# Binding a strand edge and its neighboring helix on an NTF2 family protein

The target, a nuclear transport factor 2 family protein from Enterobacteriaceae, presented a β-strand edge beside a helix. The chemical problem was to satisfy exposed backbone hydrogen-bonding groups while covering nonpolar side chains bordered by charged ones. All structures here were modeled, so every effect on binding should be read as a prediction rather than a measurement.

Target sequence: MEGALAGVVERYLTMWAGGNSGVVPGLYHPAATLYAPGHCICTGEQDIGAQLSGYRASFADSETQLHHLIVRKDPHEPIRLSLRWSLLTWHDGYGKFGAPTRKPISITGISQLELRDGLIFREYLGIDELAIWSQIVN

Starting binder, 87 residues: SELVLDFPDNPLAAFADGDGDGRLAQRNNIQLITALLRLFERLDEDDEEEDERLIEEIRELAKKFDPETREEVERVVEEFERRKRER

Predicted structure:
């Protein structure tokens, strides 16, 4: 389907910006796997949504900045993407990082995505959680 | 085939139109990124009129951004045109 790559990237970046209470429907393949910080491996749309909700619930709705994107589209291979993105936000909710402190938080994310059927089938997510905690406690 | 987008790490790029609160800038960023990805998806298509329409859309969107981002947009468009000629 024309526009499938653009649609996935749009929904992915919008997910991190917030404004919704969960994973955007139709973003992850039903059999997708997420490799998240802390050796967390989540399989399936429901488990992935719960994991990502922990991050999204911690922080105010914000703007997602895309800094770098590489897309590889090779014959007979899944489309692969690498993204470097960031959020400038606030610690204003209960989630992965304890009770809200209302401190400003800068987050950088690195995501590697593999697509199948226009949906995310595999994701490696890098977020420096120690840096987030450092901003909260200092 | 491969697409690379490399945007400046400049907060003002997100606020090129002077919005100040960032919501308009976020919408503009998403529109530009998705348009560039749509262009990349057209490398295997044979509709020059549609390609040209999308390139014009991209250039209009880019006017809302700082000069460094506009230069990156032009690089991507020129690379697209080069790859189309080499097919």
């Amino acid at each position: 389907m024309e526009g499938a790559l653009a649609g996935v990237v749009e929904r992915y970046l919008t997910m991190w910006a917030g404004g919704n209470s969960g994973v955007v429907p139709g973003l992850y393949h039903p059999a997708a796997t997420l490799y998240a910080p802390g050796h967390c491996i989540c399989t399936g749309e429901q488990d992935i949504g719960a994991q990502l909700s922990g991050y999204r619930a911690s922080f105010a709705d914000s703007e997602t900045q895309l800094h770098h994107l590489i897309v590889r589209k090779d014959p007979h291979e899944p489309i692969r993407l690498s993204l470097r993105w960031s959020l400038l936000t606030w610690h204003d909710g209960y989630g992965k990082f304890g009770a809200p402190t209302r401190k400003p938080i800068s987050i950088t994310g690195i995501s590697q995505l593999e697509l199948r059927d226009g949906l995310i089938f595999r994701e490696y997510l890098g977020i420096d959680e120690l840096a987030i905690w450092s901003q909260i406690v200092n | 085939s491969e697409l690379v987008l490399d945007f400046p790490d400049n907060p003002l790029a997100a606020f090129a139109d002077g919005d100040g609160d960032g919501r308009l800038a976020q919408r503009n960023n998403i529109q530009l990124i998705t348009a560039l990805l749509r262009l990349f998806e057209r490398l295997d298509e044979d509709d020059e009129e549609e390609d040209e329409r999308l390139i014009e859309e991209i250039r209009e969107l880019a006017k809302k951004f700082d000069p460094e981002t506009r230069e990156e947009v032009e690089r991507v468009v020129e690379e697209f045109e080069r790859r189309k000629r080499e097919r």

The binder paired its first strand with target residues H67 to K73 and laid its first helix against the target's helix and strand. Each design was made from the current lead and compared with it, and its mutations were carried forward only if it became the new lead. Residues are the binder's unless labeled as the target's.

## The contact helix and its surroundings

The first design made T34V, at a helix position that only grazed target A6 and E10. The mutation was predicted to stabilize the complex, and this design became the current lead. V34 packed against target E10, probably because a methyl group suited the hydrocarbon part of that side chain better than threonine's hydroxyl had.

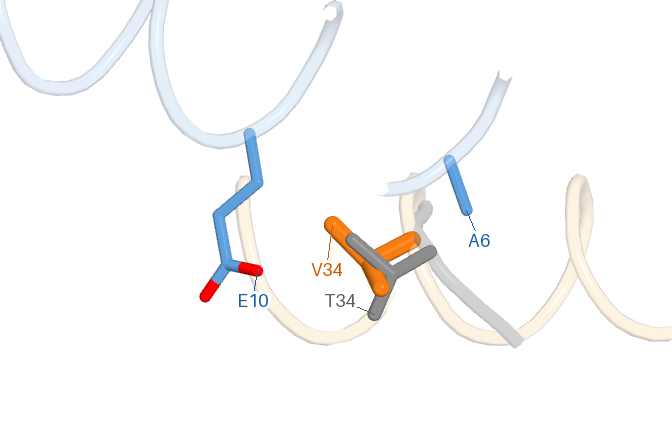
T34V beside target A6 and E10, with the old side chain in gray, the new one in orange and target residues in blue. Dashes in these pictures mark polar contacts in a single prediction; the discussion ignores those that don't recur across predictions.

L3A, L37V and R38Y came next. In the strand, L3 had made a backbone hydrogen bond with target V71; in the helix, L37 had rested on target L5, A6, V9 and L69, and R38 had brushed target A6. Affinity was expected to fall sharply. No reliable binding arrangement emerged, so neither the new contacts nor the responsible mutation could be identified.

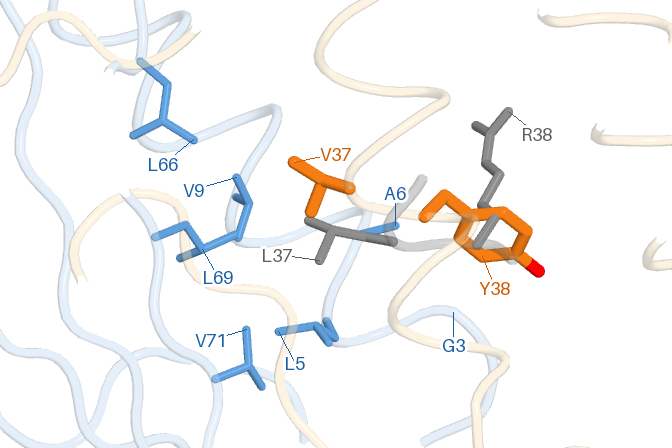
L37V and R38Y overlaid on the earlier pose, near target L5, A6, V9 and L69.

L12K changed a loop residue with no lasting target contact, while I33Q replaced a helix residue lying against target L66. Together they were predicted to destabilize the complex greatly. K12 made no persistent contact, and I30 lost its packing on target E10. Q33 still touched target L66 and hydrogen-bonded to its backbone, but that bond may not have repaid the burial of a polar group.

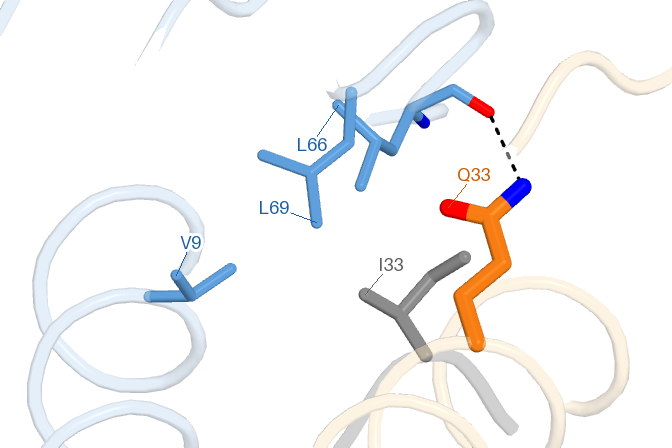
I33Q near target V9, L66 and L69.

Another design combined D9Y, L24I and N28D. Loop residue D9 had formed a salt bridge with target R84; in the helix, N28 had touched target E63 and L24 had no regular partner. A reduction in affinity was expected. Y9 traded the bridge for packing on target H67, while neither I24 nor D28 held a contact. The lost charge pair, or repulsion between D28 and target E63, could have contributed.

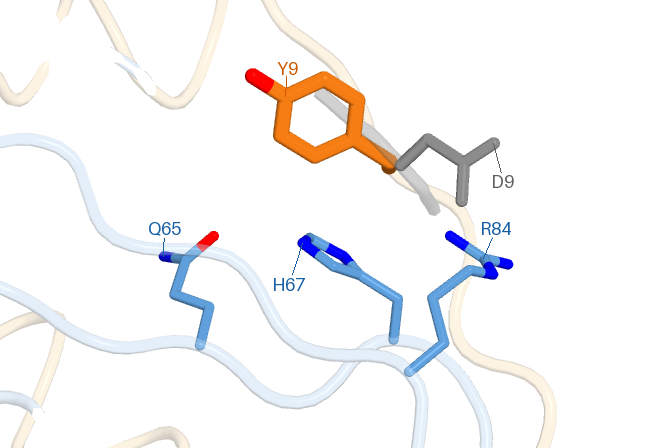
D9Y near target Q65, H67 and R84.

## The pairing strand and adjacent positions

F7Y and D9M altered a strand residue bonded through its backbone to target H67 and the loop residue paired with target R84. The models predicted a much less stable complex. Y7 kept the backbone bond, but M9 only skimmed target Q65, H67 and R84. Although E2 gained a salt bridge with target R72, S1 lost a bond to target K73. Removing the aspartate was again a possible cause, though not an isolated one.

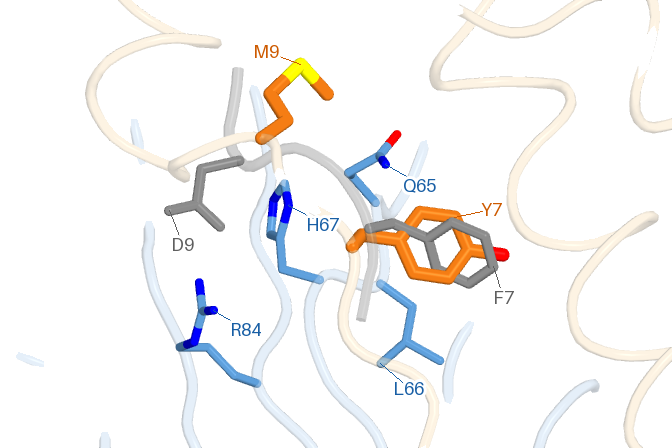
D9M and F7Y near target Q65, L66, H67 and R84.

V34A shortened the helix side chain that lay on target E10. It was expected to reduce affinity. Alanine still reached that residue, but presumably covered less of it. Alongside the threonine result, this suggested that both size and nonpolar character mattered here.

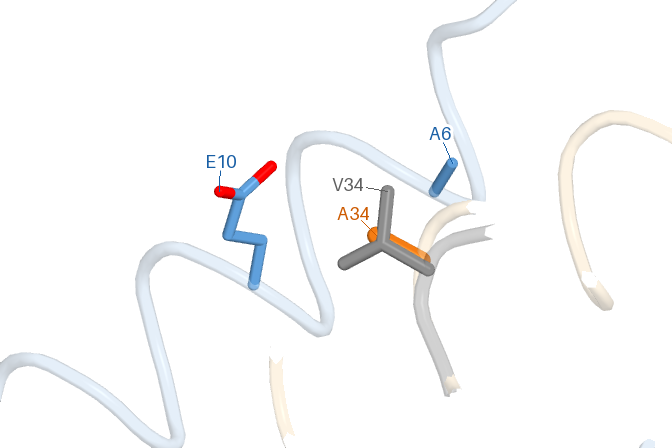
V34A beside target A6 and E10.

L3K put a positive charge on the strand residue whose backbone paired with target V71. This single mutation was predicted to destabilize the complex severely. The binder shifted: K3 now paired with and packed against target K73, S1 lost its bonds to that residue, and E2 left target I70. Lysine probably fitted poorly beside the nonpolar valine, disturbing the strand's register.

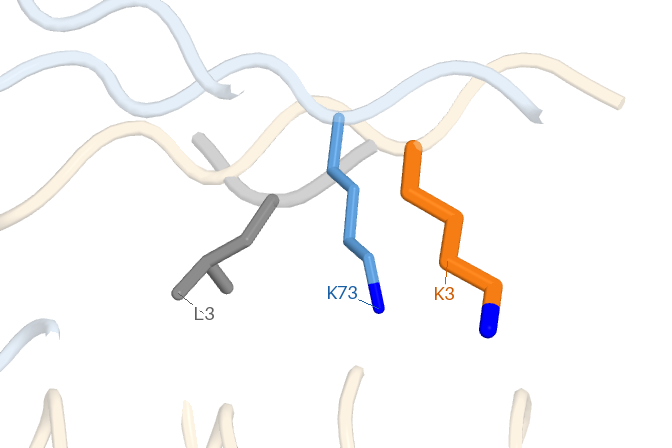
L3K near target K73, with the old binder superimposed on the new pose.

S1Y, L5S and I30K were introduced together. S1 had hydrogen-bonded to target K73 and D74, L5 had paired with and packed on target L69, and helix residue I30 had covered target E10 and L13. The expected loss of affinity was large. In a displaced pose, Y1 and S5 had no consistent partners, F7 lost its backbone bond to target H67, and K30 lay on target L13 and L66. Much of the strand pairing had come undone, plausibly explaining the loss.

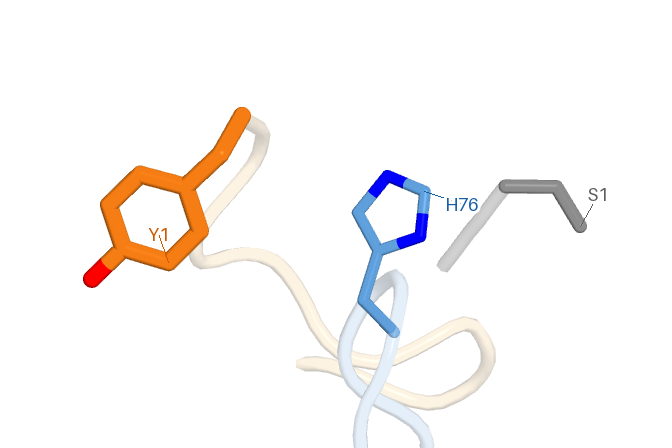
S1Y near target H76, with the old binder superimposed on the new pose.

P8H and R38A changed two peripheral residues: P8, just past the strand, had grazed target H67, and R38 had grazed target A6. The pair was predicted to destabilize the complex. H8 lightly touched target H67 and R84, A38 stayed near target A6, and F7 gained packing on target H67. These contacts did not explain the decline.

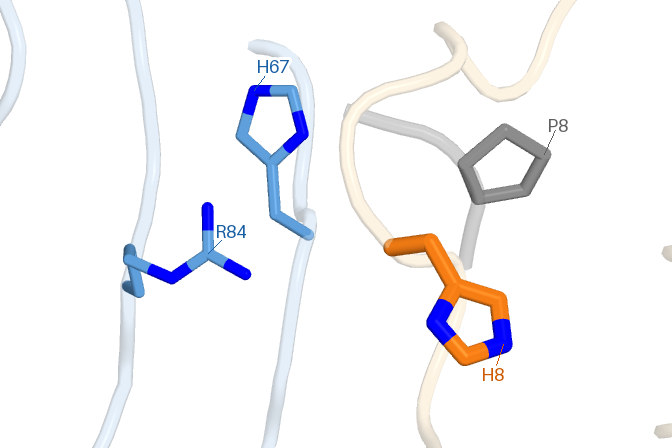
P8H near target H67 and R84.

## The helix ends and the strand ends

The next design carried F7L, R23Y and E41Q. F7 had paired with target H67, and R23 had brushed target W90. E41 had packed on target G3 and L5 and hydrogen-bonded to the backbone of target G3, A4 and L5. Affinity was expected to decrease. L7 kept its pairing and Y23 held no contact, while Q41 packed on target E2 and G3 without the former hydrogen bonds. A carboxylate suits the free backbone NH groups at the start of a helix, so losing this cap was a likely contributor.

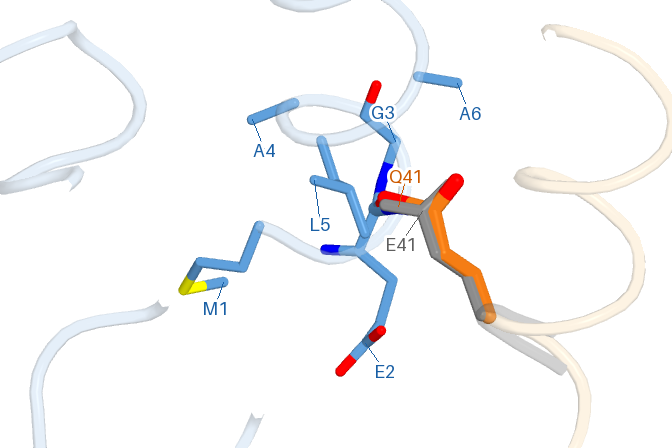
E41Q beside target residues M1 to A6.

S1P, R23L and I30A replaced the serine bonded to target K73 and D74, the arginine near target W90, and the isoleucine on target E10 and L13. Strong destabilization of the complex was predicted. P1 retained only the backbone pairing with target K73, L23 had no stable partner, and A30 scarcely reached target L13. Lost hydrogen bonds and thinner nonpolar cover may both have mattered.

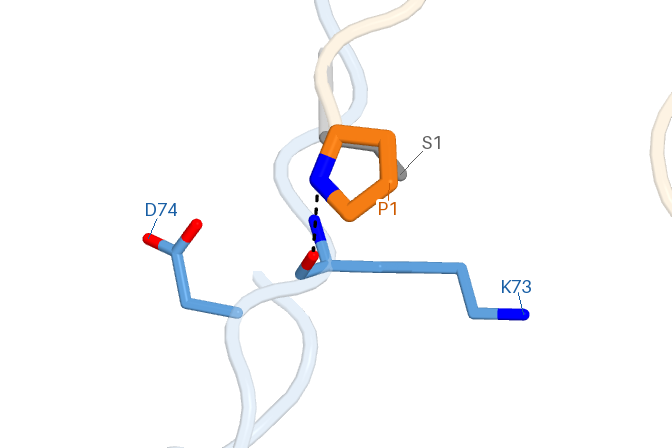
S1P near target K73 and D74.

D6N changed a strand residue resting on target H68, and N29H a helix residue that touched target Q65 and hydrogen-bonded to the backbone of target L66. This design was expected to enhance affinity and became the current lead. Both new residues preserved those contacts, while F7 gained packing on target L66 and Q26 gained hydrogen bonds to target T64. The helix may have seated more closely, though neither mutation could be credited alone.

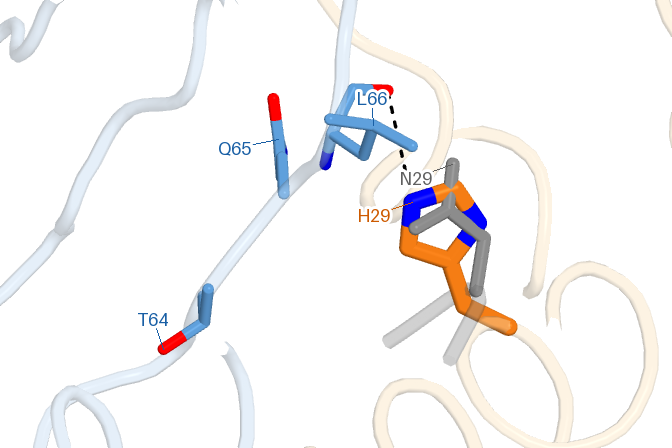
N29H near target T64, Q65 and L66.

V4L, F7Q and H29I followed. V4 had skimmed target H68, L69 and I70; F7 had packed on target L66 and H67 and paired with the latter; H29 had touched target Q65 and bonded to target L66. They were predicted to destabilize the complex drastically. The models gave no dependable pose. Removing both an aromatic ring and a hydrogen-bonding side chain near target L66 was one possible cause.

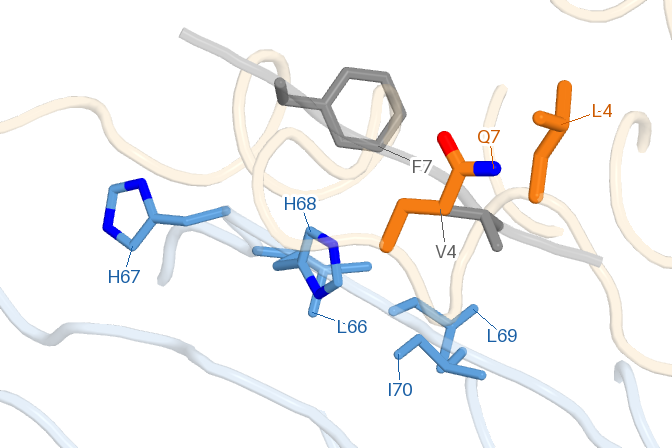
V4L and F7Q overlaid on the earlier pose, beside target residues L66 to I70.

## The loop and the nonpolar patch

One design joined P11V, L37V and K63A. Loop residue P11 had lain on target Q65, L37 had contacted target L5, A6, V9 and L69, and K63, in the second helix, had no sustained contact. The combination was predicted to stabilize the complex and took over as the current lead. V11 stayed on target Q65, V37 packed only on target L5 and A6, and A63 remained uninvolved. R38 now packed on target A6, hinting that the helix had settled closer. The source of the gain was unresolved, but L37V, part of an earlier setback, was evidently tolerated here.

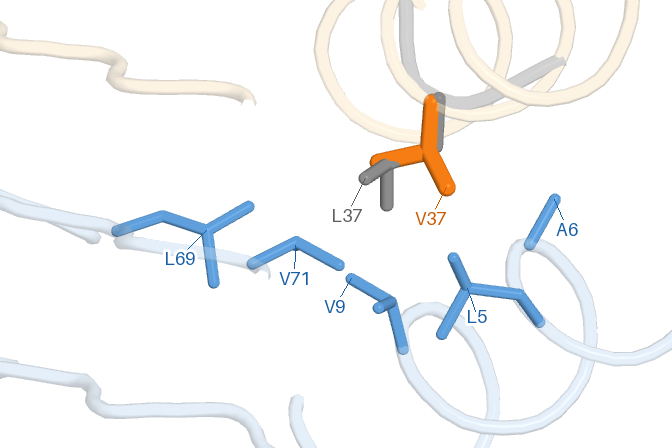
L37V near target L5, A6, V9, L69 and V71.

P8Y and L12K both fell in the loop. P8 had grazed target H67, while L12 by now packed on target E63 and Q65 and bonded to the latter through its backbone. Lower affinity was expected. Y8 remained peripheral and K12 moved to target L88. N6 lost a hydrogen bond to target H68 and F7 its packing on target L66, suggesting that a rearranged loop had disturbed the strand.

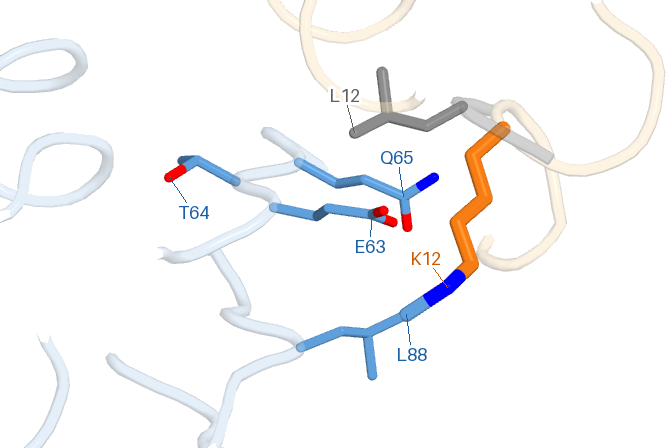
L12K near target E63, T64, Q65 and L88.

L3G, V4T and L5M changed consecutive strand residues. L3 and L5 had paired with and packed on target V71 and L69, respectively, while V4 had only light contacts. The complex was predicted to be far less stable. Backbone pairing survived and M5 still lay on target L69, but G3 offered target V71 no side chain, and T4 remained marginal. R23 also lost a salt bridge with target D61. Pairing alone was apparently insufficient.

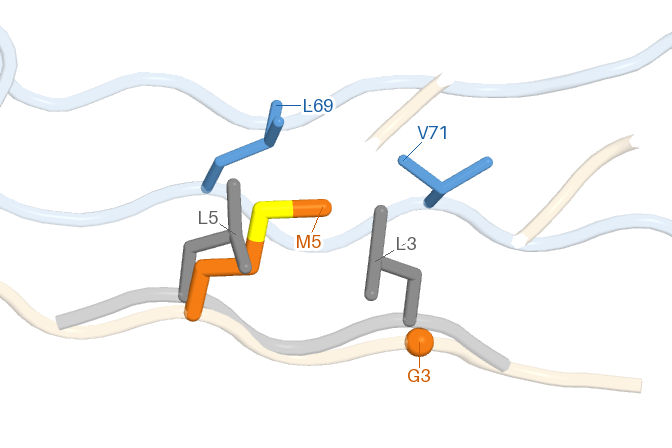
L5M and L3G beside target L69 and V71.

L3I, I30V and V34I altered the nonpolar residues resting on target V71, L13 and E10, respectively. They were expected to reduce affinity substantially. I3 and I34 kept their partners, but V30 no longer held target L13. The salt bridges from E2 to target R72 and from R23 to target D61 also disappeared. Small changes in shape may have unseated the helix.

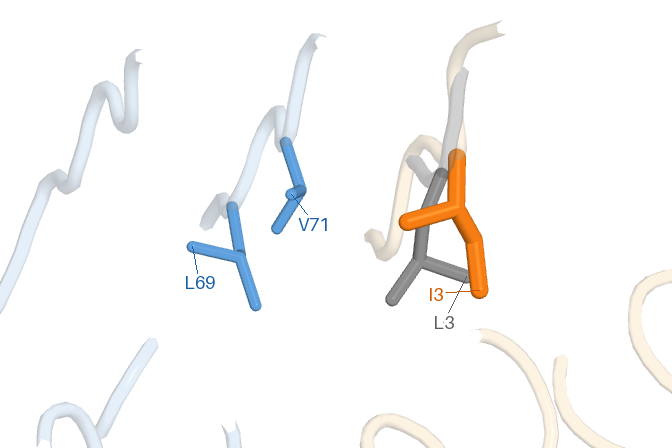
L3I beside target L69 and V71.

## The strand and its exit

P8A replaced the proline at the strand's exit, which made only glancing contact with target H67. A large destabilization of the complex was predicted. No trustworthy pose remained. With so little direct contact to lose, proline's rigid ring had probably been shaping the loop, consistent with the declines in the designs carrying histidine or tyrosine there.

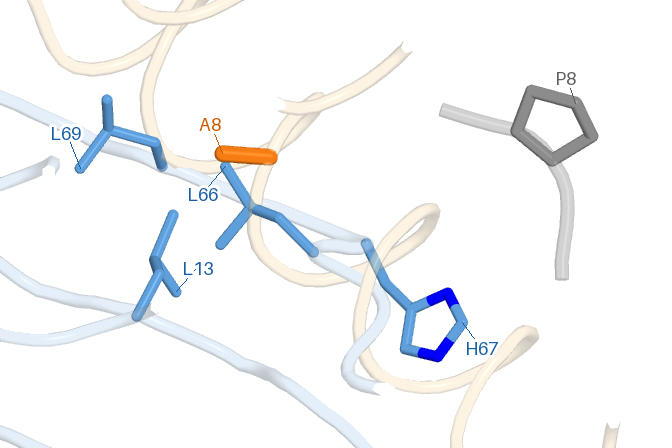
P8A overlaid on the earlier pose, near target L13, L66, H67 and L69.

L5E placed a carboxylate where leucine had paired with and packed against target L69. Affinity was expected to drop steeply. The binder moved, E5 kept no regular contact, S1 lost its bonds to target K73, and E2 left target I70. The cost of burying a charge against leucine likely disrupted the pairing.

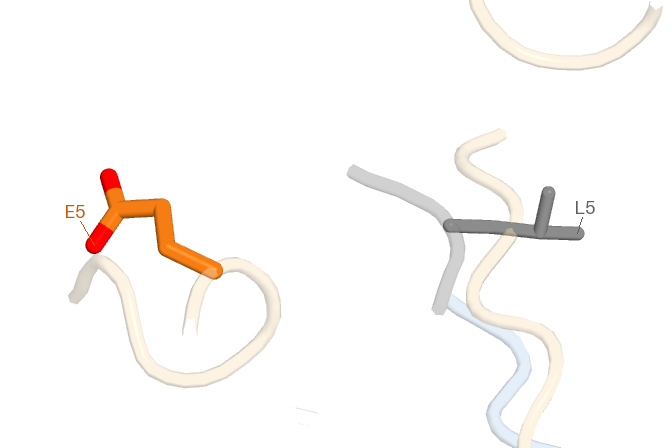
L5E, with the old binder superimposed on the new pose.

## What this target wants from a binder

The best design overall carried D6N, P11V, N29H, T34V, L37V and K63A. It had a confidently modeled interface and was predicted to form a far more stable complex than the starting binder.

Final binder: SELVLNFPDNVLAAFADGDGDGRLAQRNHIQLIVALVRLFERLDEDDEEEDERLIEEIRELAAKFDPETREEVERVVEEFERRKRER

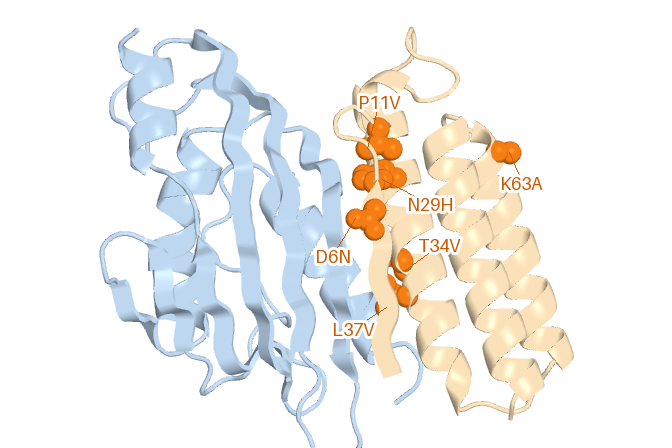
The whole final complex, with the target in pale blue, the binder in pale orange and side chains that differ from the start as orange spheres.

The predictions favored a strand paired through positions 1, 3, 5 and 7, with leucines at 3 and 5 covering target V71 and L69, followed by proline at 8. Along the helix, they favored valine at 34 against target E10 over threonine or alanine.

Other preferences rested on combined mutations and were less certain: F7 on target L66, L12 on target Q65, isoleucines at 30 and 33 over target L13, and nonpolar V37 on target L5 and A6. Polar groups appeared most useful at the margins, with S1 bonding to target K73, N6 to target H68, H29 to the backbone of target L66, and E41 capping the target's helix.

The models argued most clearly against charges at 3 or 5 and against losing the rigid proline at 8, and more tentatively against shrinking residue 30 or removing the carboxylates at 9 and 41.